# Reading a nanobody interface on a TetR family regulator

The starting design is a 118-residue nanobody that sits against a largely helical surface of its target, a TetR family transcriptional regulator from Pseudomonadota.

Target sequence: MTAAPPTRPPALPSPSPPRRRQPEILRRRLLDAAAALAVSGGLQAMTIAAVARAAGVTKGGLFHHFPDKEALITALLRDLLDHFDAAIDLSIAADPEPKGSFTRAWIAATLDPGLAASAPLNAVLLMNPGMRSLWSDWLRARLTRHAATDSGPWYEILRHAADGFWLADLWQVEADLRQPMAELCATLLDLTRRNPG

Starting nanobody: EVQLVESGGGLVQPGGSLTLSCAASGSIAGFYVIAWYRQAPGKKRELVAGILRVYWTLYMDSVKGRFTISRDNAKNSVYLQMNSLRAEDTAVYYCAALDRGPGSRSYWGQGTLVTVSS

Structure prediction before any mutation:
């Protein structure tokens, strides 16, 4: 008969969720660290060393995803575009009326108050020369895809109007100098349903 | 091809919690966006929450801070944790997967009813 060694009950697991290691999660952590550094100290503060330190990884681990700073900037530009692209598709999927649905999605995504905190970084990224080709390619594909429902100057003007409202909000135009954003958004959405056309 | 089945709906009192699940019949790893929508009687269907890939999330304003969407590609499942429920959250909740390929197909479940009342 062997004497059983005393066994302690296993330590109770922490109530926090289990950690996961996935390449997509690590890449997201690196991009979030880069964005946070860019917001707080401008693109100049977003160095490979600073991003690796902020994300808690080695420079070698970061280089697996981003070999240089231009790769980080390009990834941030694509990230901005991917979020806008997804917001548009999510809005279209809920819209029962295909006529004007891309334009309504554009208005809603552009003027979403949930994007206000990132607006200063988004403005800097949109002015980056690398964004021009990414935006043009994306917009060309979208306009082609939605030509049957959203072509013509009426819808184009309404998309530009939404862009202008976003810019006014970025410039912090005082509330007494314009209508509330929610009312402006609702008006633009109504106008998409009144195509004189 | 992909079938989505929602579950977890039911009757709950205001302030209560529910977890909705959306099980897919095939891999969801290829769908770049999966989302929950809801539709109350006589109302338009509206986006509740979306998740891009594994991690990036989007919420309608009225549920922000109360609802959490998550995605488990290994289990081919998407979840909506709903806390601090209110009467206006009463609706049929639908799971949808959006395909970025040619034709831009969307796949929808049949819905699960959530009722918030005393």
């Amino acid at each position: 008969m062997t004497a059983a060694p005393p066994t302690r009950p296993p330590a109770l697991p922490s109530p926090s969720p289990p950690r996961r290691r996935q390449p997509e999660i690590l890449r997201r952590r690196l991009l979030d660290a880069a964005a946070a550094l860019a917001v707080s100290g401008g693109l100049q503060a977003m160095t490979i060393a600073a991003v690796a330190r902020a994300a808690g990884v080695t420079k070698g681990g970061l280089f697996h995803h981003f070999p240089d700073k231009e790769a980080l900037i390009t990834a941030l530009l694509r990230d901005l575009l991917d979020h806008f692209d997804a917001a548009i598709d999510l809005s279209i999927a809920a819209d029962p009326e295909p006529k004007g649905s891309f334009t309504r999605a554009w208005i809603a995504a552009t003027l979403d108050p949930g994007l206000a905190a990132s607006a200063p970084l988004n403005a800097v990224l949109l002015m980056n020369p690398g964004m021009r080709s990414l935006w043009s390619d994306w917009l060309r594909a979208r306009l082609t895809r939605h030509a049957a429902t959203d072509s013509g100057p009426w819808y184009e003007i309404l998309r530009h109007a939404a862009d202008g409202f976003w810019l006014a909000d970025l410039w912090q135009v005082e509330a007494d100098l314009r209508q509330p954003m929610a009312e402006l958004c609702a008006t633009l959405l109504d106008l998409t349903r009144r195509n004189p056309g | 091809e992909v079938q989505l089945v929602e579950s977890g709906g039911g009757l709950v009192q205001p302030g209560g919690s529910l977890t909705l699940s959306c099980a897919a019949s095939g891999s969801i790893a290829g769908f770049y966006v999966i989302a929950w929508y809801r539709q109350a009687p006589g109302k338009k269907r509206e986006l509740v929450a979306g998740i891009l890939r594994v991690y990036w999330t989007l919420y309608m304003d009225s549920v922000k801070g109360r609802f959490t969407i998550s995605r488990d590609n290994a289990k081919n499942s998407v979840y909506l944790q709903m806390n601090s429920l209110r009467a206006e959250d009463t609706a049929v909740y639908y799971c949808a997967a959006l395909d970025r390929g040619p034709g831009s197909r969307s796949y929808w479940g049949q819905g699960t009813l959530v009722t918030v009342s005393s």

Residues are numbered sequentially along each chain, without an antibody numbering scheme. The binder's Val33, Tyr37, Leu47 and Leu98 gather around target Leu90, while its Trp56 lies against target His83. Binder Tyr32 hydrogen-bonds to target Asp89, and binder Arg53 and Arg100 form salt bridges with target aspartates.

All structures and effects here are computed predictions, and real binding may differ. Each round makes replacements in the best design so far, called the reference, and is judged against it.

## Round 1: L98H

In which direction does L98H shift affinity for the target?

Result: Downward; predicted affinity drops sharply. In CDR3, Leu98 rests against target Asp89, Leu90 and Ala93. With histidine there, the nanobody cannot be placed on the target with confidence, so its new contacts are unknown. A polar ring plausibly suits this largely hydrophobic patch poorly. The starting design remains the reference.

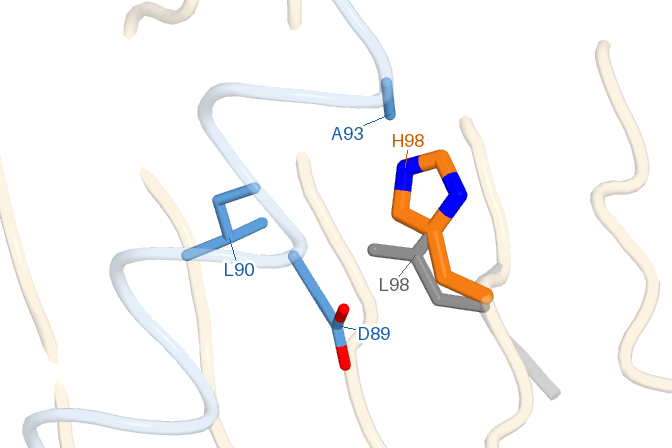
L98H laid onto the earlier design's pose, with the old side chain gray, the new one orange, and target Asp89, Leu90 and Ala93 blue. In every panel, a dashed line is a polar contact in that particular model; the text goes by what most predictions agree on, which may be fewer bonds.

## Round 2: L52I

Is the L52I variant a poorer binder than the reference?

Result: Yes, it is predicted to be poorer. Leu52 in CDR2 touches target Asp82 and Ala86, whereas isoleucine meets His83 and Ala86. The binder moves, bringing its Trp56 against target Asp79 and taking its Leu98 off target Ala93. Branching closer to the backbone may force this less favorable fit. Leucine stays.

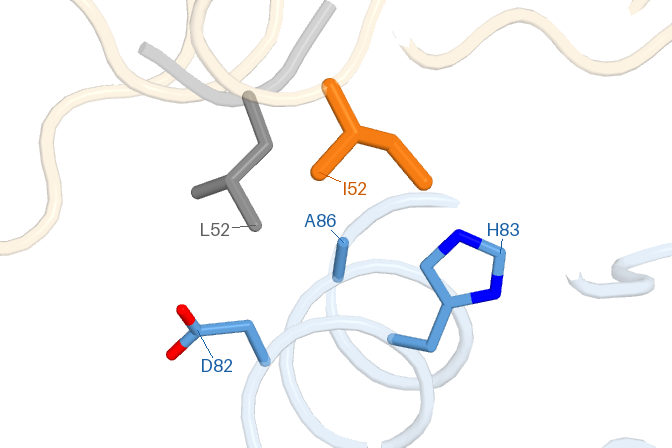
L52I beside target Asp82, His83 and Ala86.

## Round 3: R53D

What is the expected binding outcome of R53D?

Result: Probably improved binding. Arg53 in CDR2 gives up a salt bridge to target Asp82, and the aspartate finds no lasting partner. As the binder resettles, its Arg100 also lets go of Asp82, while its Gly101 backbone gains a hydrogen bond to target Arg145. That bond may help, but the contacts do not readily explain the gain. R53D is carried forward.

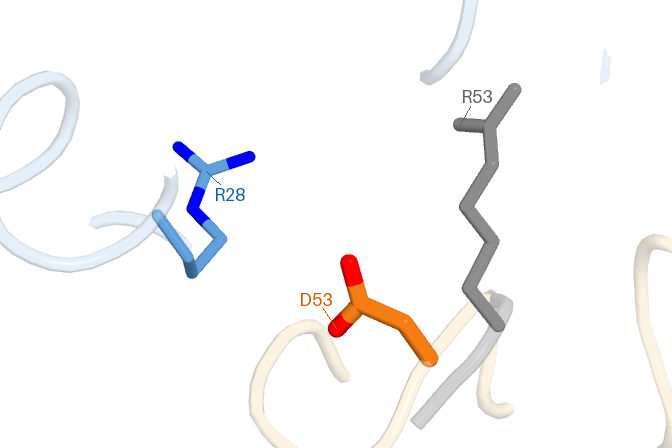
R53D near target Arg28, with the old binder laid onto the new pose.

## Round 4: V54E+G103D

What consequence does V54E+G103D have for binding?

Result: Predicted binding becomes stronger. Val54 in CDR2 only grazes target Pro15, and the glutamate lands near the similarly charged target Glu24. Binder position 103 has no consistent contact before or after. A change in seating brings binder Leu58 onto target Leu90, which may outweigh the repulsion. Neither replacement can be credited alone, and both enter the reference.

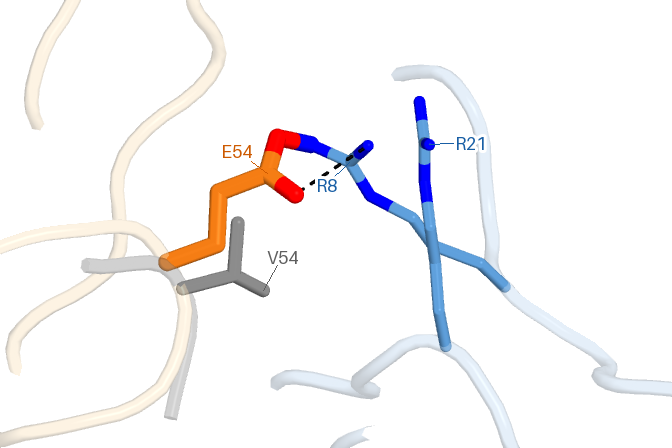
V54E with target Arg8 and Arg21, the old binder laid onto the new pose.

## Round 5: V33L+P102E

Which way does V33L+P102E move affinity?

Result: Neither way; predicted affinity is about the same. In CDR1, Val33 touches target Leu90, and the longer leucine also reaches Ala86. Binder position 102 skims target Arg145 as either residue. Binder Leu52 settles against target Asp82, but binder Leu58 leaves Leu90, so gains and losses may cancel. The pair is set aside.

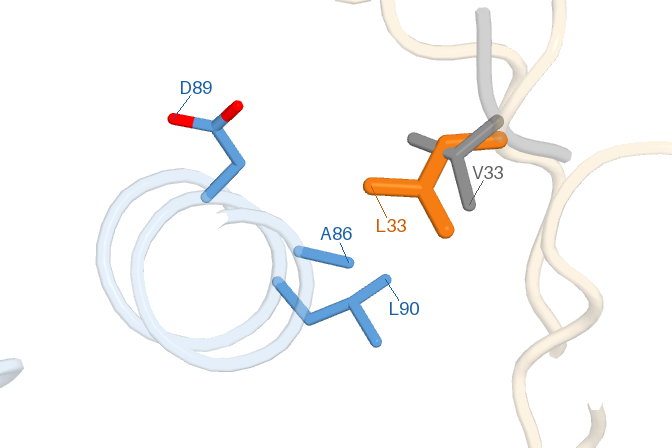
V33L with target Ala86, Asp89 and Leu90.

## Round 6: L52K+P102E

Does L52K+P102E make a poorer binder than the reference?

Result: No, a better one is predicted. Like the leucine before it, binder Lys52 only brushes target Asp82, now along with Ala86, and binder Glu102 stays at the edge of target Arg145. In the adjusted pose, the binder's Thr57 backbone hydrogen-bonds to target His83 and its Trp108 reaches target Ala94, while its Tyr32 loses the bond to target Asp89.

Lysine may suit the acidic surroundings and glutamate the nearby arginine, but neither forms a salt bridge or is tested alone. Both join the reference.

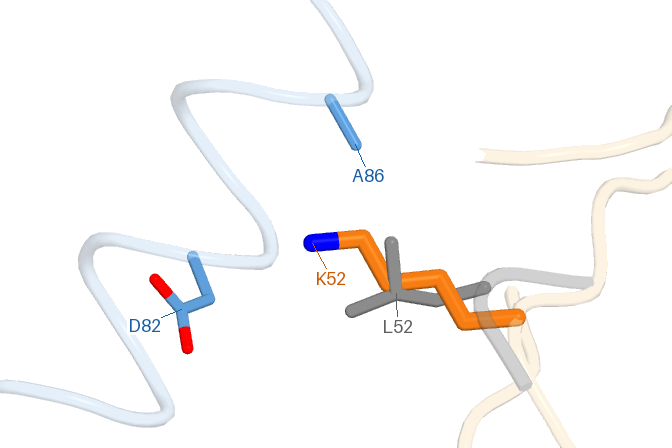
L52K beside target Asp82 and Ala86.

## Round 7: S106A

What binding outcome is expected from S106A?

Result: Probably unchanged binding. Ser106 in CDR3 has no regular partner, and alanine makes only glancing contact with target Ala93, suggesting a peripheral position. Binder Tyr32 regains its hydrogen bond to target Asp89 without evident benefit. The reference keeps serine.

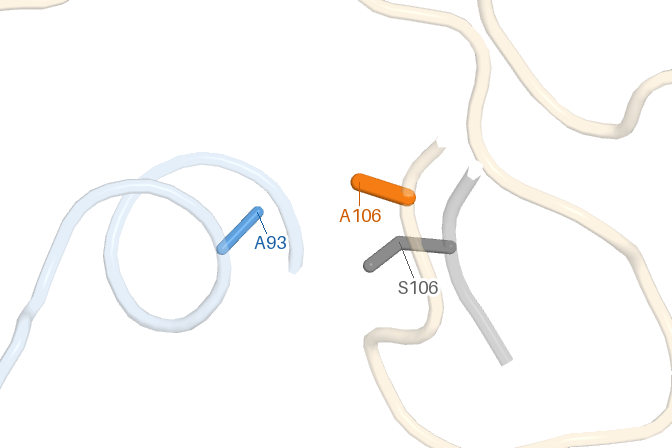
S106A next to target Ala93.

## Round 8: Y55S+T57L

What does Y55S+T57L do to binding?

Result: Modelled binding becomes weaker. Tyr55 in CDR2 lies against target Glu24 and Ile25, contacts that the small serine loses. With leucine at binder position 57, the backbone bond to target His83 also disappears. Either loss could matter, although the shifted binder links its Tyr32 to target Asp89 and its Arg100 to target Asp85. Neither replacement is kept.

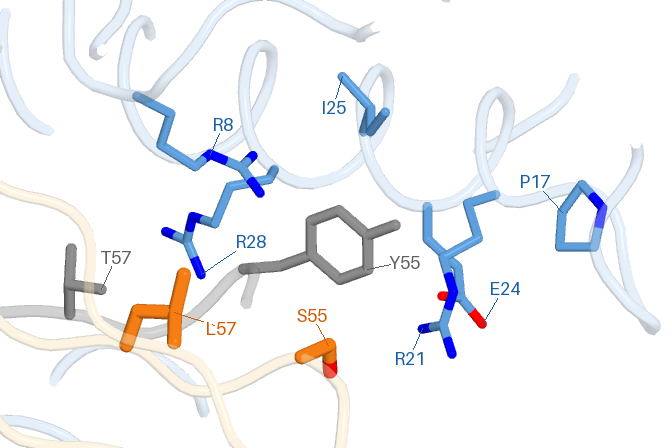
Y55S+T57L with target residues including Arg21, Glu24, Ile25 and Arg28.

## Round 9: W56L+G101W

In which direction does W56L+G101W shift affinity?

Result: Downward; a large drop is predicted. Trp56 in CDR2 covers target His83 and Ala86 and hydrogen-bonds to the histidine. Leucine touches target Asp82 and His83 without that bond. In CDR3, position 101 loses its backbone bond to target Arg145. The binder also moves, and target Asp85 trades binder Tyr32 for binder Lys52. The cost cannot be divided between the replacements, and both are dropped.

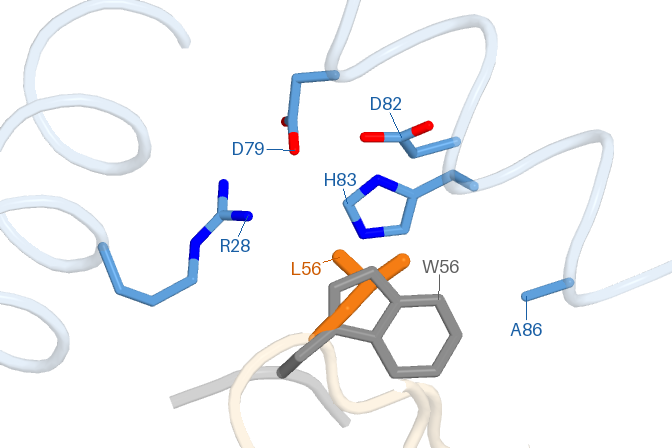
W56L among target Arg28, Asp79, Asp82, His83 and Ala86.

## Round 10: Y32I+G101E

Is Y32I+G101E a poorer binder than the reference?

Result: Yes, it is computed to be poorer. In the reference, Tyr32 of CDR1 rests on target Ala86 and Asp89 and hydrogen-bonds to Asp85 and the Ala86 backbone. Isoleucine retains only a faint touch on Asp89. Binder position 101 again loses its bond to target Arg145. Both losses may contribute, and the reference stands.

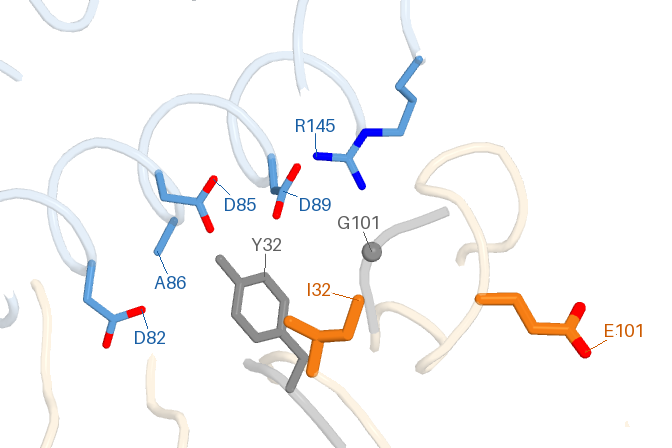
Y32I+G101E with target Asp82, Asp85, Ala86, Asp89 and Arg145.

## Round 11: Y32E+K52A

What is the expected outcome of Y32E+K52A?

Result: Probably diminished binding. Neither new side chain holds on to the target, and glutamate may be repelled by target Asp85 and Asp89. As the binder reorients, its Glu54 loses the salt bridge to target Arg21 present in the reference, and its Trp56 loses the bond to target His83. New contacts from binder Leu58 and Arg100 apparently do not compensate, so the pair is discarded.

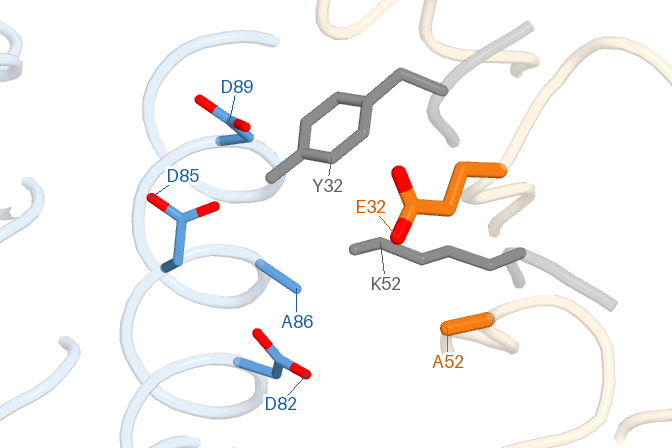
Y32E+K52A facing target Asp82, Asp85, Ala86 and Asp89.

## Round 12: W56Y

What consequence does W56Y have for binding?

Result: Predicted binding becomes much weaker. Tyrosine still touches target His83, but it leaves Ala86 and hydrogen-bonds to target Arg28 and Asp79 instead. The binder shifts, breaking the bonds from its Tyr32 to target Asp85 and from its Thr57 to His83. Tryptophan's larger ring system seems to set a seating that tyrosine cannot reproduce, even with new hydrogen bonds. Trp56 stays.

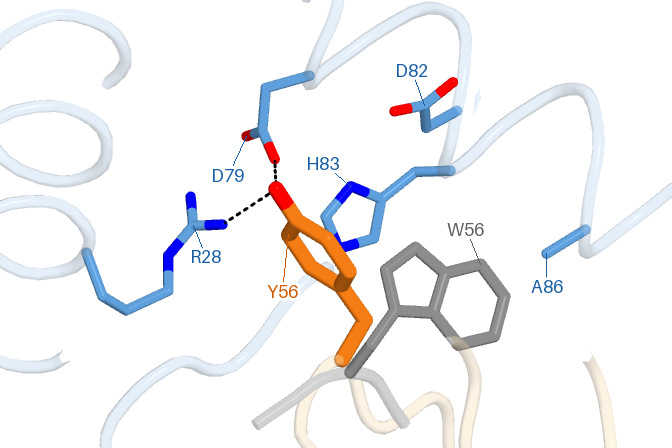
W56Y with target Arg28, Asp79, Asp82, His83 and Ala86.

## Round 13: Y55D

Which way does Y55D move affinity?

Result: Downward; affinity is expected to fall. A ring resting on target Glu24 and Ile25 gives way to a short, negative side chain close to that same glutamate. Lost packing and charge repulsion are both plausible causes, and binder Thr57 also loses its backbone bond to target His83. The reference is unchanged.

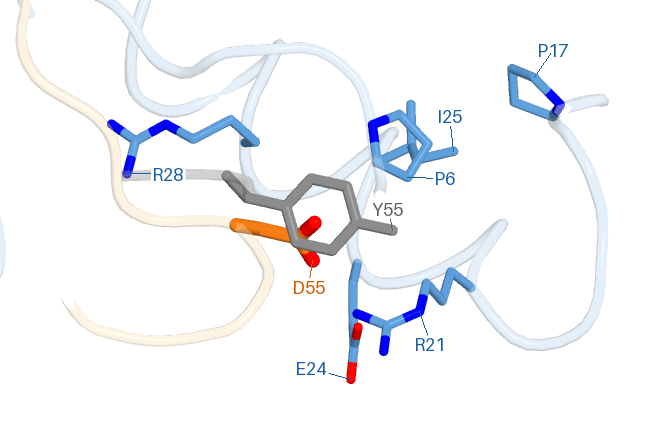
Y55D with target residues including Arg21, Glu24, Ile25 and Arg28.

## Round 14: Y32F

Is the Y32F variant a poorer binder than the reference?

Result: Yes, poorer binding is predicted. Phenylalanine lacks only tyrosine's hydroxyl. It stays against target Ala86 but loses the hydrogen bonds to Asp85 and the Ala86 backbone, along with the Asp89 contact. Binder Arg100 pairs with target Asp85 and Asp89 but nears the positive target Arg142, and binder Glu54 parts from target Arg21. The hydroxyl appears to matter, and tyrosine is retained.

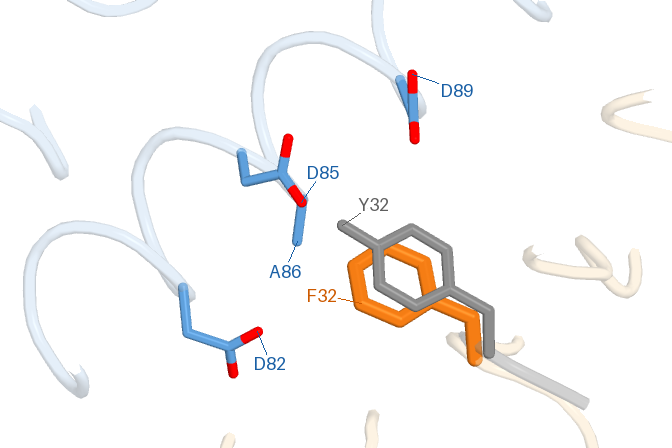
Y32F beside target Asp82, Asp85, Ala86 and Asp89.

## Round 15: L58Y+S104A

What binding outcome is expected from L58Y+S104A?

Result: Probably reduced binding. Tyrosine keeps binder Leu58's contact with target Leu90, adds His83 and Leu115, and hydrogen-bonds to the His83 backbone. Alanine, however, removes binder Ser104's hydrogen bond to target Arg145. Binder Tyr55 also lifts off target Glu24 and Ile25, and binder Tyr37 loses its packing against Leu90. These losses may outweigh the local gain, and neither replacement is adopted.

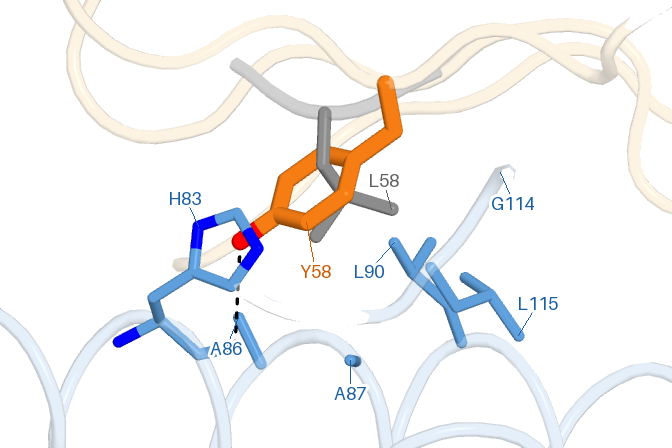
L58Y with target residues including His83, Leu90 and Leu115.

## Round 16: Y55Q

What does Y55Q do to binding?

Result: Little; modelled binding is about the same. Although the binder adjusts, glutamine preserves tyrosine's contacts with target Glu24 and Ile25 and adds Arg28. Set beside serine and aspartate, it suggests that this position needs reach without negative charge, and that a ring is optional. The reference keeps Tyr55.

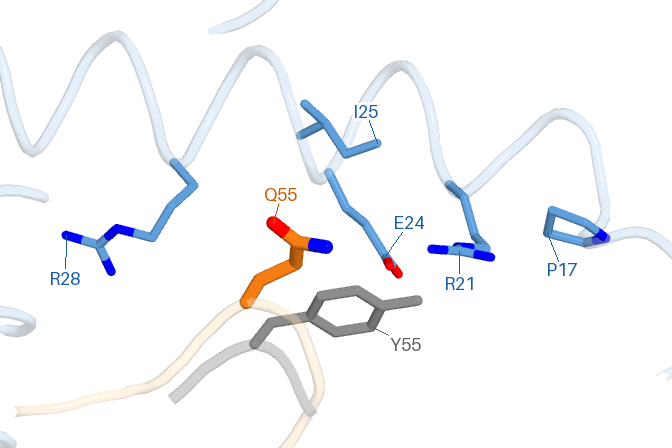
Y55Q with target Pro17, Arg21, Glu24, Ile25 and Arg28.

## Round 17: E54D+E102T

In which direction does E54D+E102T shift affinity?

Result: Neither; predicted affinity is essentially unchanged. Aspartate at binder position 54 maintains the salt bridge to target Arg21, and threonine at 102 skims target Arg145 as glutamate does. The links from binder Thr57 to target His83 and binder Trp108 to target Ala94 vanish, so they may be dispensable. The reference stands.

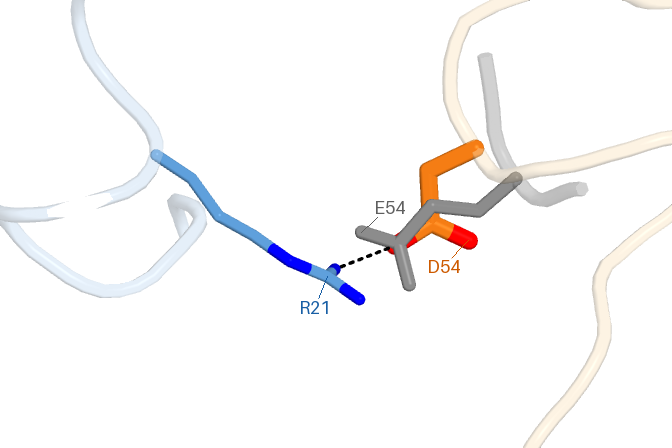
E54D beside target Arg21.

## Round 18: L98T+S104T

What consequence does L98T+S104T have for binding?

Result: Predicted binding becomes far weaker. Threonine at binder position 98 loses leucine's hold on target Asp89, Leu90 and Ala93, and at 104 the hydrogen bond to target Arg145 fades to a light touch. Binder Tyr37, Glu54 and Trp56 also lose interactions as the nanobody moves. Round 1 makes the loss of Leu98 a likely cause, though S104T is not isolated. Both are rejected.

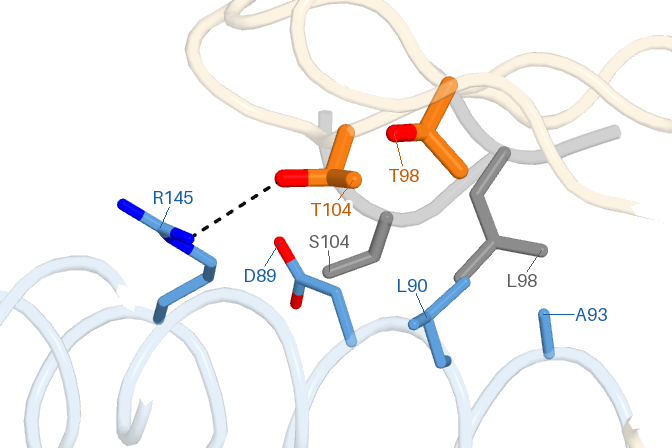
L98T+S104T with target Asp89, Leu90, Ala93 and Arg145.

## The final design and what the target wants

The best design is the reference from round 6, carrying L52K+R53D+V54E+P102E+G103D. It is predicted to bind far better than the start, with a confidently modelled interface.

Final nanobody: EVQLVESGGGLVQPGGSLTLSCAASGSIAGFYVIAWYRQAPGKKRELVAGIKDEYWTLYMDSVKGRFTISRDNAKNSVYLQMNSLRAEDTAVYYCAALDRGEDSRSYWGQGTLVTVSS

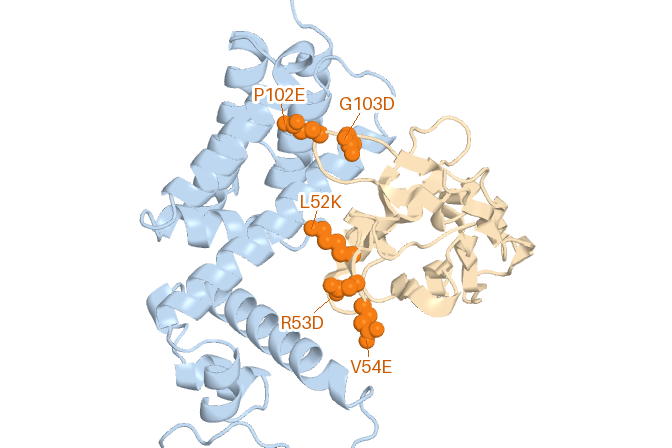
The whole final complex, with the target pale blue, the binder pale orange and the side chains that differ from the start as orange spheres.

The predictions favor a hydrophobic cover over target Leu90, Ala93 and Ala94, supplied by binder Leu98 with Val33, Tyr37, Leu47, Leu58 and Trp108. They also favor tryptophan at binder position 56 against target His83, and tyrosine at 32 to hydrogen-bond with target Asp85. Binder Gly101 and Ser104 bond to target Arg145 and look worth preserving, though neither is replaced alone.

Toward the edge, there is more freedom. Either acidic residue at binder position 54 pairs with target Arg21, and tyrosine or glutamine at 55 reaches target Glu24 and Ile25. Most of the retained replacements make little direct contact, so they may act through overall charge or the way the loops sit.

The predictions argue against polar residues at binder position 98, smaller side chains at 56, short or acidic ones at 55, and removing the hydroxyl at 32. They favor keeping the central contacts intact and varying the loop positions around them.